Side-chain edits in an antibody Fv directed at a DsrE family protein

The target was a DsrE family protein from Nitrospirota: MKRKVGFLLALPPNDPSAATVQGLAQAALQAGHEVYLYLIDEGVKNMPEAGYLALAREGAKVFVCAYGCQQHHVPTDSVDPAVSLCGLVVLSGLIDACDPFLSFT

The starting Fv, numbered sequentially along each chain, was: VH: EVTLKESGPALVKPTQTLTLTCTFSGFSLSTSGVDAGWIRQPPGKALEWLANIYGWGFTGYNPSLKNRLTISKDTSKNQVVLTMTNMDPVDTATYYCARLDQDVFAVWGQGTMVTVSS VL: DIQMTQSPSSLSASVGDRVTITCLASEEIYEFLAWYQQKPGKAPKLLIYAADTLESGVPSRFSGSGSGTDYTLTISSLQPEDFATYYCQQYVHFPWTFGGGTKVEIK

Backbone model:
């Protein structure tokens, strides 16, 4: 059954959770699910990482918190077109729409 | 009932800096976080987003105008302030401030017309 | 940046007509779409947010629909006070962008 699988990632690239989320998202895409990924807090640092850009280009819907980018000095003037720079209202919508929704904080 | 009112000069010369003030009534910026933005509309044309300021501290700007815009809050005066540098005749427009509710412009000021001409 | 394309740019209609206005986004906007009404010399007024949710106090003759990149505002039975310009706006990706507007005129 095709599902909407959501991930919230608040941890930076050097945290084991970043690799875990990348692997789970990749597996969900390969299983034919819709994949939604919201990068928040230090998780925004994953936005320029090659693995996360690849997820976006393979069809994952990748959202990055604009406040998090400002807070953690992540440049937003050349954001990859496959990634959406957004606010917190988008996150609340994803929590409501996805089943399952998995949080890595 | 919350209302917003824009104020500032009606006429600005090219190269001058425009300062617009949005005054909130029926609500205190010092006791509540409020989110607000600025939007402009050239005569007979579409709306253009300029800037947002959030109660939690984020400011965001239209990148086509990023180096010209500054948005700030003055909670002691219950105001949100927009500054726009190096004005040009193409910047002639009605300027609106609006309150954001859940990232939607729910309450708008009446607008203030700014003409940029020598 | 997400381009918002509205059609038609203008239309003429009579009181009682059903009016449909479309808004196309250049990318998926995930139903983070608002509709505004603007009468001459006045500020815009929020009608609909989240693609299909009516703002408080907005008459039920207004409705929104759509998903993905294709969105529609419908006025089921046009009233004299509905002659205005209508704008769509996406609020999913910064910078936020508006459609070019649709002017609804009396026939």
């Amino acid at each position: 059954m095709k599902r909407k699988v959501g991930f919230l990632l608040a941890l930076p690239p050097n945290d084991p959770s970043a690799a875990t989320v990348q692997g789970l998202a990749q597996a969900a895409l390969q299983a034919g699910h819709e994949v939604y990924l919201y990068l928040i807090d230090e998780g925004v640092k994953n936005m320029p990482e090659a693995g996360y850009l690849a997820l976006a280009r393979e069809g994952a819907k990748v959202f990055v918190c604009a406040y998090g980018c400002q807070q953690h000095h992540v440049p937003t003037d050349s954001v990859d077109p496959a990634v959406s720079l957004c606010g917190l209202v988008v996150l609340s919508g994803l929590i409501d729409a996805c089943d399952p929704f998995l949080s890595f904080t | 009932e919350v209302t917003l009112k824009e104020s500032g000069p009606a006429l600005v010369k090219p190269t001058q800096t425009l300062t617009l003030t949005c005054t909130f009534s029926g609500f205190s910026l010092s006791t509540s976080g409020v989110d607000a933005g600025w939007i402009r509309q050239p005569p007979g044309k579409a709306l253009e987003w300029l800037a947002n300021i959030y109660g939690w501290g984020f400011t965001g700007y239209n990148p086509s105008l990023k180096n010209r815009l500054t948005i700030s809050k003055d909670t002691s005066k219950n105001q949100v302030v927009l500054t726009m540098t190096n004005m040009d005749p193409v910047d002639t427009a009605t300027y609106y401030c609006a309150r954001l509710d859940q990232d939607v412009f729910a309450v708008w000021g009446q607008g203030t017309m700014v003409t940029v001409s020598s | 940046d997400i381009q918002m394309t509205q059609s038609p740019s203008s239309l003429s209609a009579s009181v009682g007509d059903r009016v449909t206005i479309t808004c196309l986004a250049s990318e998926e906007i995930y139903e983070f779409l608002a509709w505004y009404q603007q009468k001459p010399g006045k500020a815009p007024k929020l009608l609909i947010y989240a693609a299909d949710t009516l703002e408080s106090g907005v008459p039920s003759r207004f409705s929104g629909s759509g998903s993905g990149t294709d969105y529609t505002l419908t006025i089921s039975s046009l009233q004299p006070e509905d002659f205005a310009t209508y704008y769509c706006q996406q609020y999913v990706h910064f910078p936020w962008t508006f459609g070019g507007g649709t002017k609804v005129e009396i026939k």

All structures and binding outcomes described here were computed predictions, and none was measured experimentally.

1. The first variant combined heavy-chain D103Y in CDR-H3 with light-chain F32M in CDR-L1, and the modelled interface deteriorated sharply relative to the starting design, the first incumbent. Both original residues had rested against target V89, with the phenylalanine also reaching target V90. With a bulky ring replacing the small acid and a flexible chain replacing the phenyl ring, the Fv could not be placed reliably, and neither edit could be singled out.

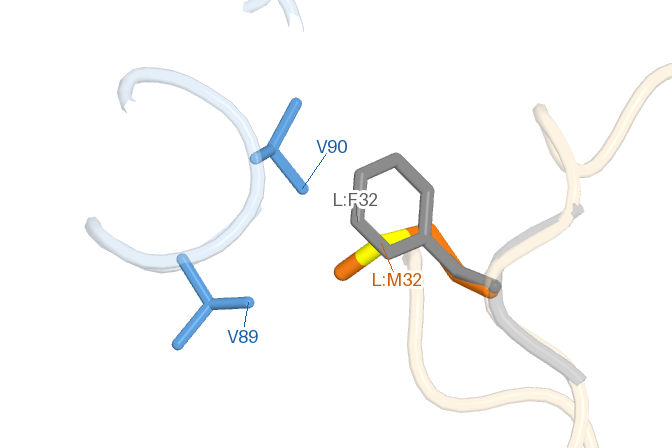
Light-chain F32M is overlaid on the incumbent's pose, with the old side chain in gray, the new one in orange, and target V89 and V90 in blue. Throughout, dashed lines are the polar contacts of just the one model drawn; the discussion ignores those that don't recur across predictions.

2. Pairing heavy-chain D103T with light-chain F94L in CDR-L3 also caused a large deterioration. In the incumbent, light-chain F94 lay against target A66, L85 and C86 and formed a backbone-to-backbone hydrogen bond with L85. Leucine keeps the hydrophobicity but lacks the flat ring, while threonine removes the charge beside target V89. Either loss may have mattered, but no dependable pose emerged to distinguish them.

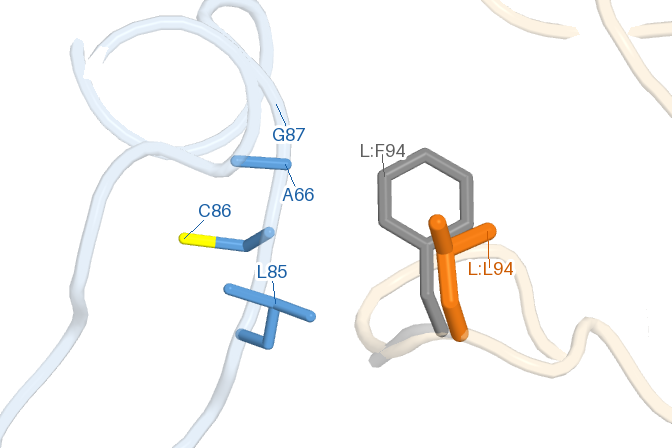
Light-chain F94L is overlaid beside target A66, L85, C86 and G87.

3. With light-chain F32I and F94R, the modelled interface deteriorated severely. The edits removed the rings covering target V89 and V90 and the patch around target L85, and the binding mode became uncertain. A charged arginine would plausibly suit that largely nonpolar patch poorly, although its effect was not separated from that of the isoleucine.

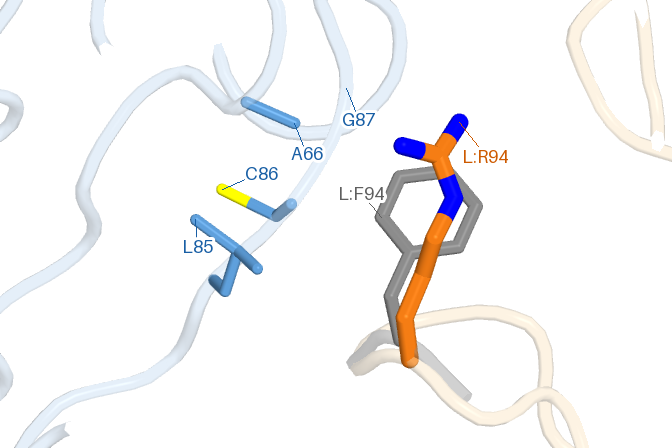
Light-chain F94R is superimposed near target A66, L85, C86 and G87.

4. The adjacent CDR-L3 edits, light-chain V92W and H93T, led to a deterioration. The valine had only grazed target F63, L85, C86 and V90, while the histidine had contacted target S84 and L85 and hydrogen-bonded to the L85 backbone. Tryptophan may have been too large for the available space, but the variant gave no trustworthy pose in which to check this.

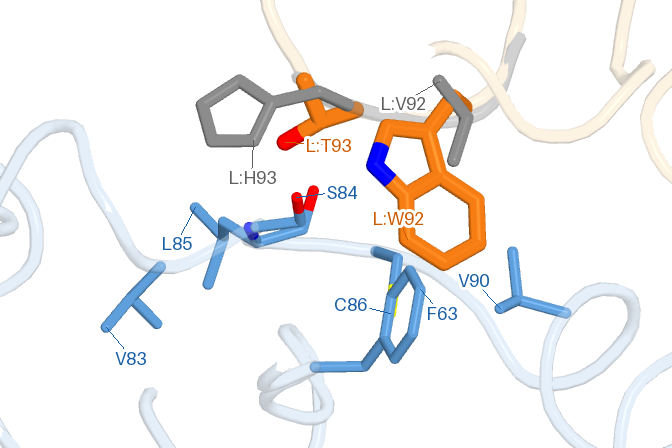
Light-chain V92W and H93T are overlaid near target F63, S84, L85, C86 and V90.

5. Light-chain H93A alone improved the modelled interface greatly, and this variant became the incumbent. Alanine gave up the histidine's hydrogen bond to the target L85 backbone and only brushed target S84 and L85, so the contacts did not explain the gain. One inference is that a small side chain let CDR-L3 settle more comfortably against this target strand, which was worth more than the lost bond.

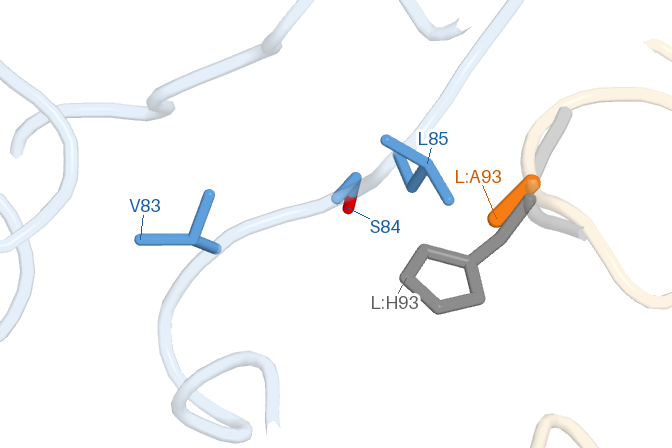
Light-chain H93A is shown with target V83, S84 and L85.

6. When heavy-chain F58V in CDR-H2 was combined with light-chain Y30F in CDR-L1, the modelled interface deteriorated. Valine retained target Y67 but lost the ring's contacts with A66 and Q70 on the same helix. Light-chain F30 kept target Y36 and F63 and exchanged K61 for L94, while light-chain F32 gained target G93. Reduced coverage of the helix seemed the likelier cost, although the edits were not tested apart.

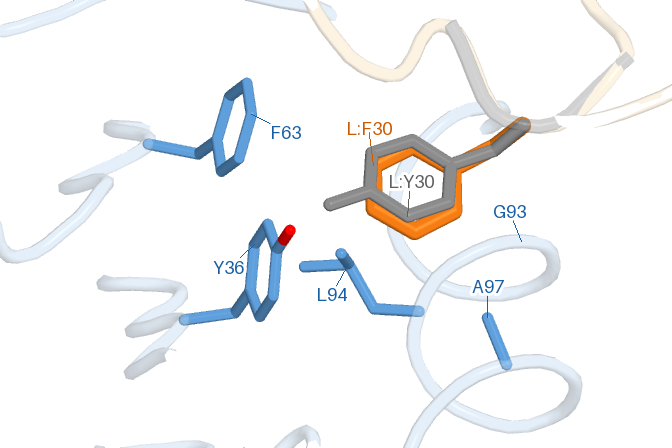
Light-chain Y30F is shown near target Y36, F63, G93 and L94, with the incumbent overlaid on the new pose.

7. A large deterioration followed heavy-chain D103H with light-chain F32W. Both edits enlarged residues that had met target V89, and the resulting Fv had no well-defined placement. Crowding around that helical valine was a possible cause, as was loss of the aspartate's charge.

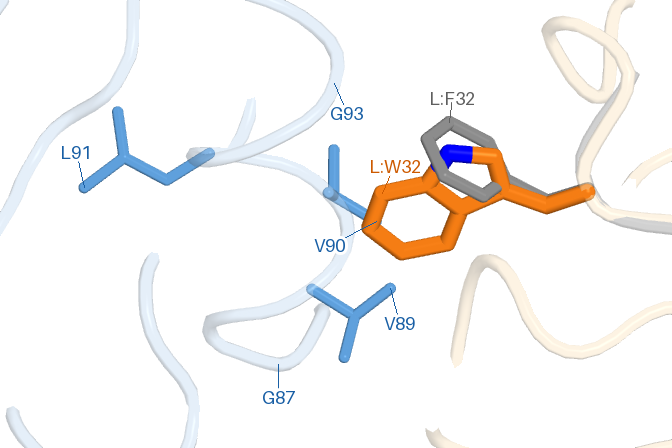
Light-chain F32W is overlaid beside target V89, V90 and G93.

8. Heavy-chain W56L and F58Y, both in CDR-H2, improved the modelled interface and were carried forward with light-chain A93. Leucine lay against target Y67 as tryptophan had, and tyrosine preserved the phenylalanine's contacts with target A66, Y67 and Q70. These unchanged partners offered no clear explanation. A ring with a polar hydroxyl may suit a helix face bearing tyrosine and glutamine, but the credit belonged to the pair.

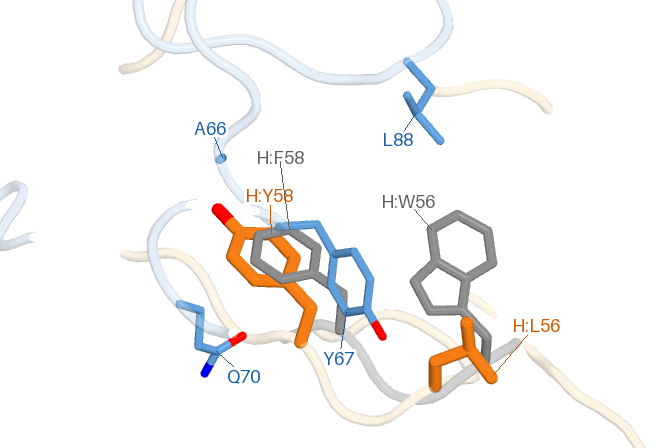
Heavy-chain W56L and F58Y appear with target A66, Y67, Q70 and L88.

9. The variant carrying heavy-chain Y58E and light-chain F32Y showed a steep deterioration against the new incumbent. Light-chain Y32 kept target V89 and V90 and added a hydrogen bond to the V89 backbone. Heavy-chain E58, however, touched only target Y67, having lost A66 and Q70. The added bond did not rescue the pair, perhaps because a flexible acid could not replace the ring's broad contact with the helix.

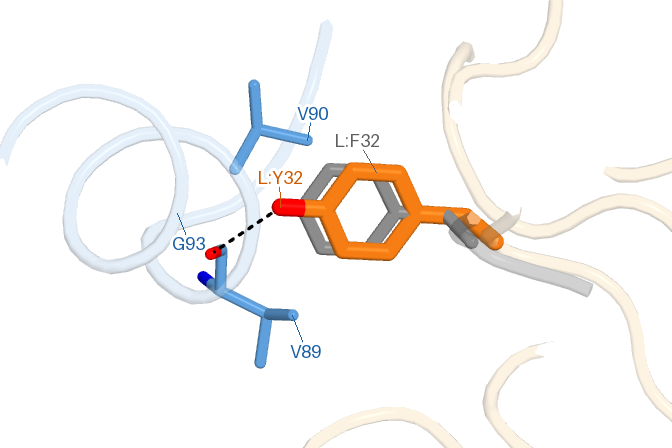
Light-chain F32Y is shown with target V89, V90 and G93.

10. Light-chain Y30R together with F32Y made the modelled interface deteriorate markedly. The Fv adopted a different pose. Light-chain residue 30 left target Y36 and F63 and merely skimmed L88, while light-chain residue 32 moved from target V89 and V90 to Y67 and L88. Arginine may have matched the aromatic patch poorly, although F32Y, shared with the preceding variant, could also have contributed.

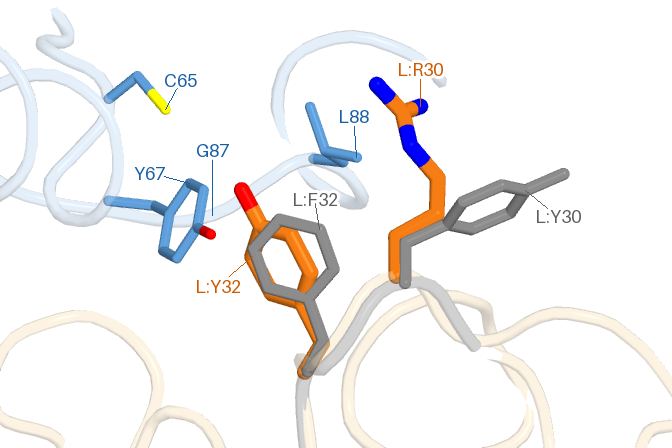
Light-chain Y30R and F32Y are shown near target Y67 and L88, with the incumbent overlaid on the new pose.

11. Heavy-chain Y58S and D103L produced a severe deterioration. Serine is too short to span target A66, Y67 and Q70 as tyrosine had, and leucine put a nonpolar group in place of the carboxylate beside target V89. No reliable complex was predicted, so the new contacts were unknown.

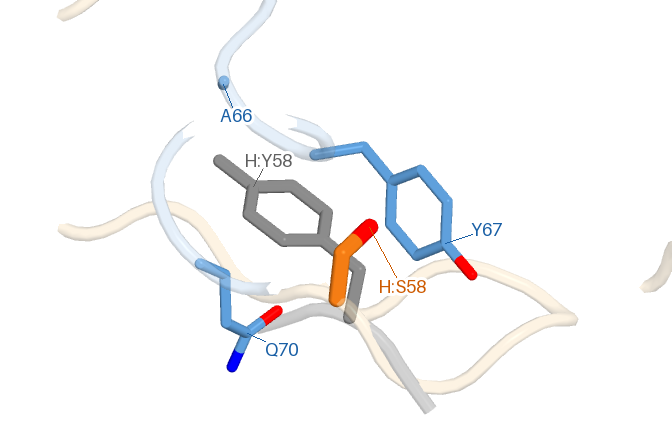
Heavy-chain Y58S is superimposed beside target A66, Y67 and Q70.

12. With isoleucine at the same positions, heavy-chain Y58I and D103I, the modelled interface again deteriorated greatly. Isoleucine might seem a natural partner for target A66 or V89, yet the Fv found no convincing pose. Hydrophobicity alone apparently could not stand in for the ring, the acid or both.

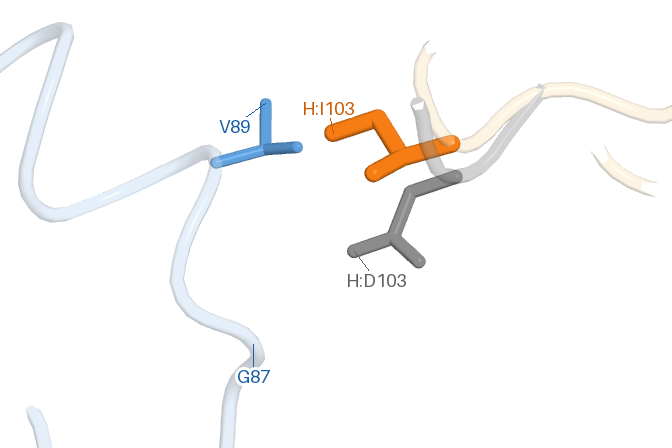
Heavy-chain D103I is overlaid near target G87 and V89.

13. Combining heavy-chain Y58Q with light-chain Y91N in CDR-L3 brought a large deterioration. Amides replaced one ring that had covered target A66, Y67 and Q70 and another that had only lightly met target V89, and the predicted placement was unreliable. Light-chain Y91 might support the neighbouring loops, but the heavy-chain edit could have accounted for the result by itself.

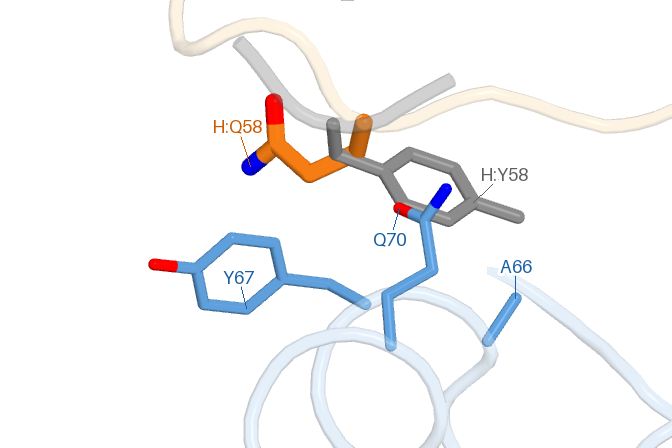
Heavy-chain Y58Q appears with target A66, Y67 and Q70.

14. Heavy-chain D103Y was then made alone, and the modelled interface deteriorated sharply. No credible pose remained, which showed that this edit was sufficient to disrupt the prediction. The aspartate's contact with target V89 hardly explained such sensitivity. Its compact shape or charge may have maintained the conformation of CDR-H3, an inference consistent with the paired variants carrying threonine, histidine, leucine or isoleucine there.

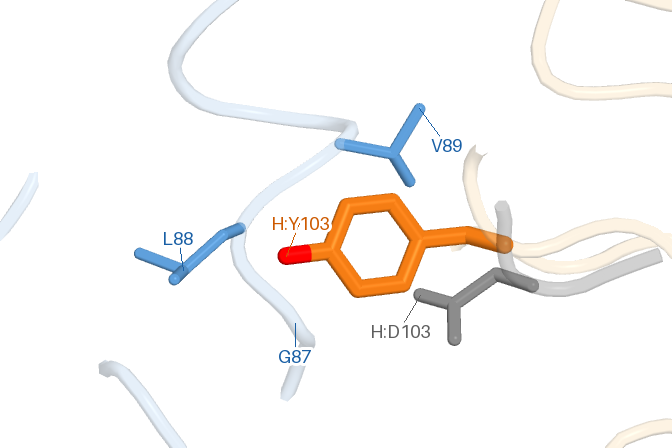
Heavy-chain D103Y is shown with target G87, L88 and V89.

15. The modelled interface improved with heavy-chain L56Y and light-chain Y30L, and both edits entered the incumbent. Heavy-chain Y56 kept the packing against target Y67 and added a backbone hydrogen bond to it. Target Q70 gained a backbone hydrogen bond with heavy-chain G57 and lost a hydrogen bond with heavy-chain T59. Light-chain L30 retained target F63 and traded Y36 for L94, a reasonable partner for an aliphatic side chain. The gain could have arisen at either site or both.

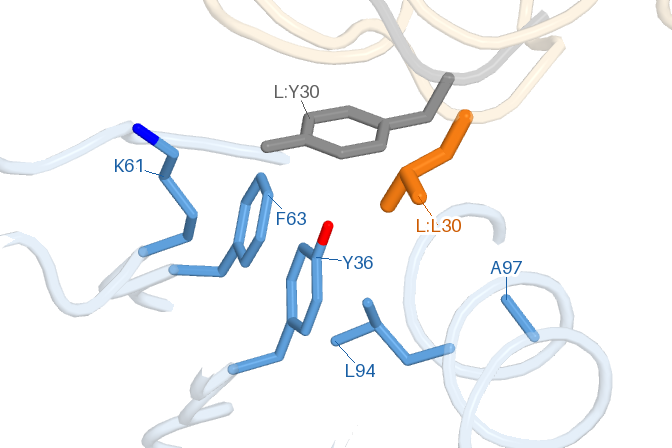
Light-chain Y30L appears with target Y36, K61, F63, L94 and A97.

16. On its own, light-chain F32P caused the modelled interface to deteriorate. Phenylalanine had covered target V89, V90 and G93, whereas proline made no persistent contact with the target. Light-chain E28 also came close to target E34, bringing like charges together. The lost packing was the simplest explanation, with repulsion or a change in CDR-L1 shape possibly adding to it.

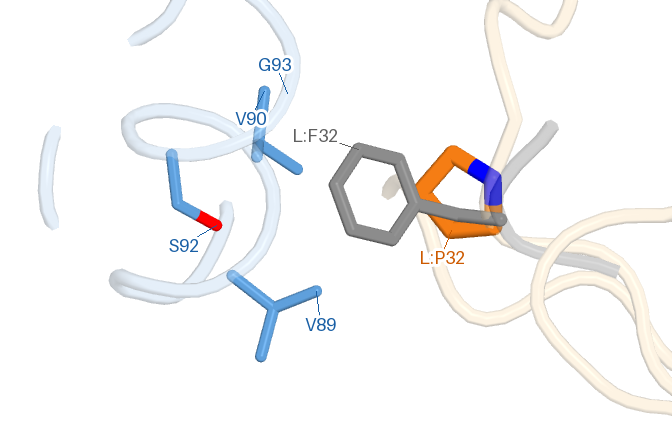
Light-chain F32P is shown with target V89, V90, S92 and G93.

17. Heavy-chain Y58L with light-chain A93D resulted in a pronounced deterioration. Leucine removed the ring from target A66, Y67 and Q70, and aspartate introduced a charge where alanine had sat lightly against target S84 and L85. Either could have been unfavorable, and the complex was too uncertain to tell which.

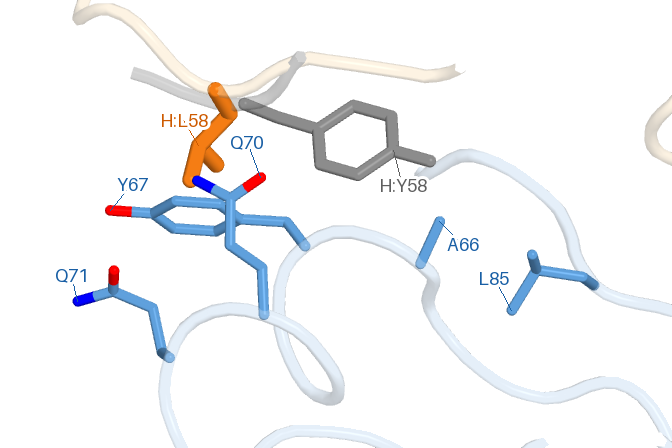
Heavy-chain Y58L is overlaid near target A66, Y67, Q70, Q71 and L85.

The best design overall was variant 15, which carried heavy-chain W56Y and F58Y and light-chain Y30L and H93A relative to the start. Its modelled interface was greatly improved over the starting one and was predicted with confidence.

Its sequence was: VH: EVTLKESGPALVKPTQTLTLTCTFSGFSLSTSGVDAGWIRQPPGKALEWLANIYGYGYTGYNPSLKNRLTISKDTSKNQVVLTMTNMDPVDTATYYCARLDQDVFAVWGQGTMVTVSS VL: DIQMTQSPSSLSASVGDRVTITCLASEEILEFLAWYQQKPGKAPKLLIYAADTLESGVPSRFSGSGSGTDYTLTISSLQPEDFATYYCQQYVAFPWTFGGGTKVEIK

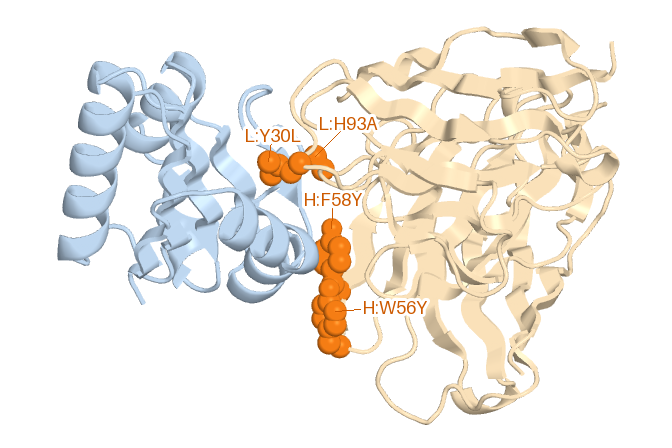
The whole final complex is shown with the target in pale blue, the binder in pale orange, and the side chains that differ from the start as orange spheres.

Against this target, the predictions favored aromatic side chains on three neighbouring surfaces. On the helix bearing target A66, Y67 and Q70, heavy-chain Y58 spanned the face and heavy-chain Y56 met Y67, supported by backbone hydrogen bonds involving heavy-chain Y56, G57 and T59. On the helix bearing target V89, V90 and G93, light-chain F32 supplied the ring, with heavy-chain D103 against V89 and light-chain V92 against V90. At the strand containing target L85 and C86, light-chain F94 combined packing with a backbone hydrogen bond, although it was only ever replaced alongside another edit. The clearest single gain came from a small, uncharged alanine at light-chain position 93, and a nonpolar leucine at light-chain position 30 was accommodated against target F63 and L94.

The predictions disfavored every variant that removed the ring from heavy-chain position 58, replaced the aspartate at heavy-chain position 103, or altered light-chain F32 or F94. Among those edits, only heavy-chain D103Y and light-chain F32P were isolated. Paired edits also argued, less firmly, against new charges at light-chain positions 30, 93 and 94 and against bulk at light-chain position 92. For predicted binding, keeping the aromatic contacts and the CDR-H3 aspartate, with little bulk beside target S84 and L85, appeared more useful than adding side-chain hydrogen bonds.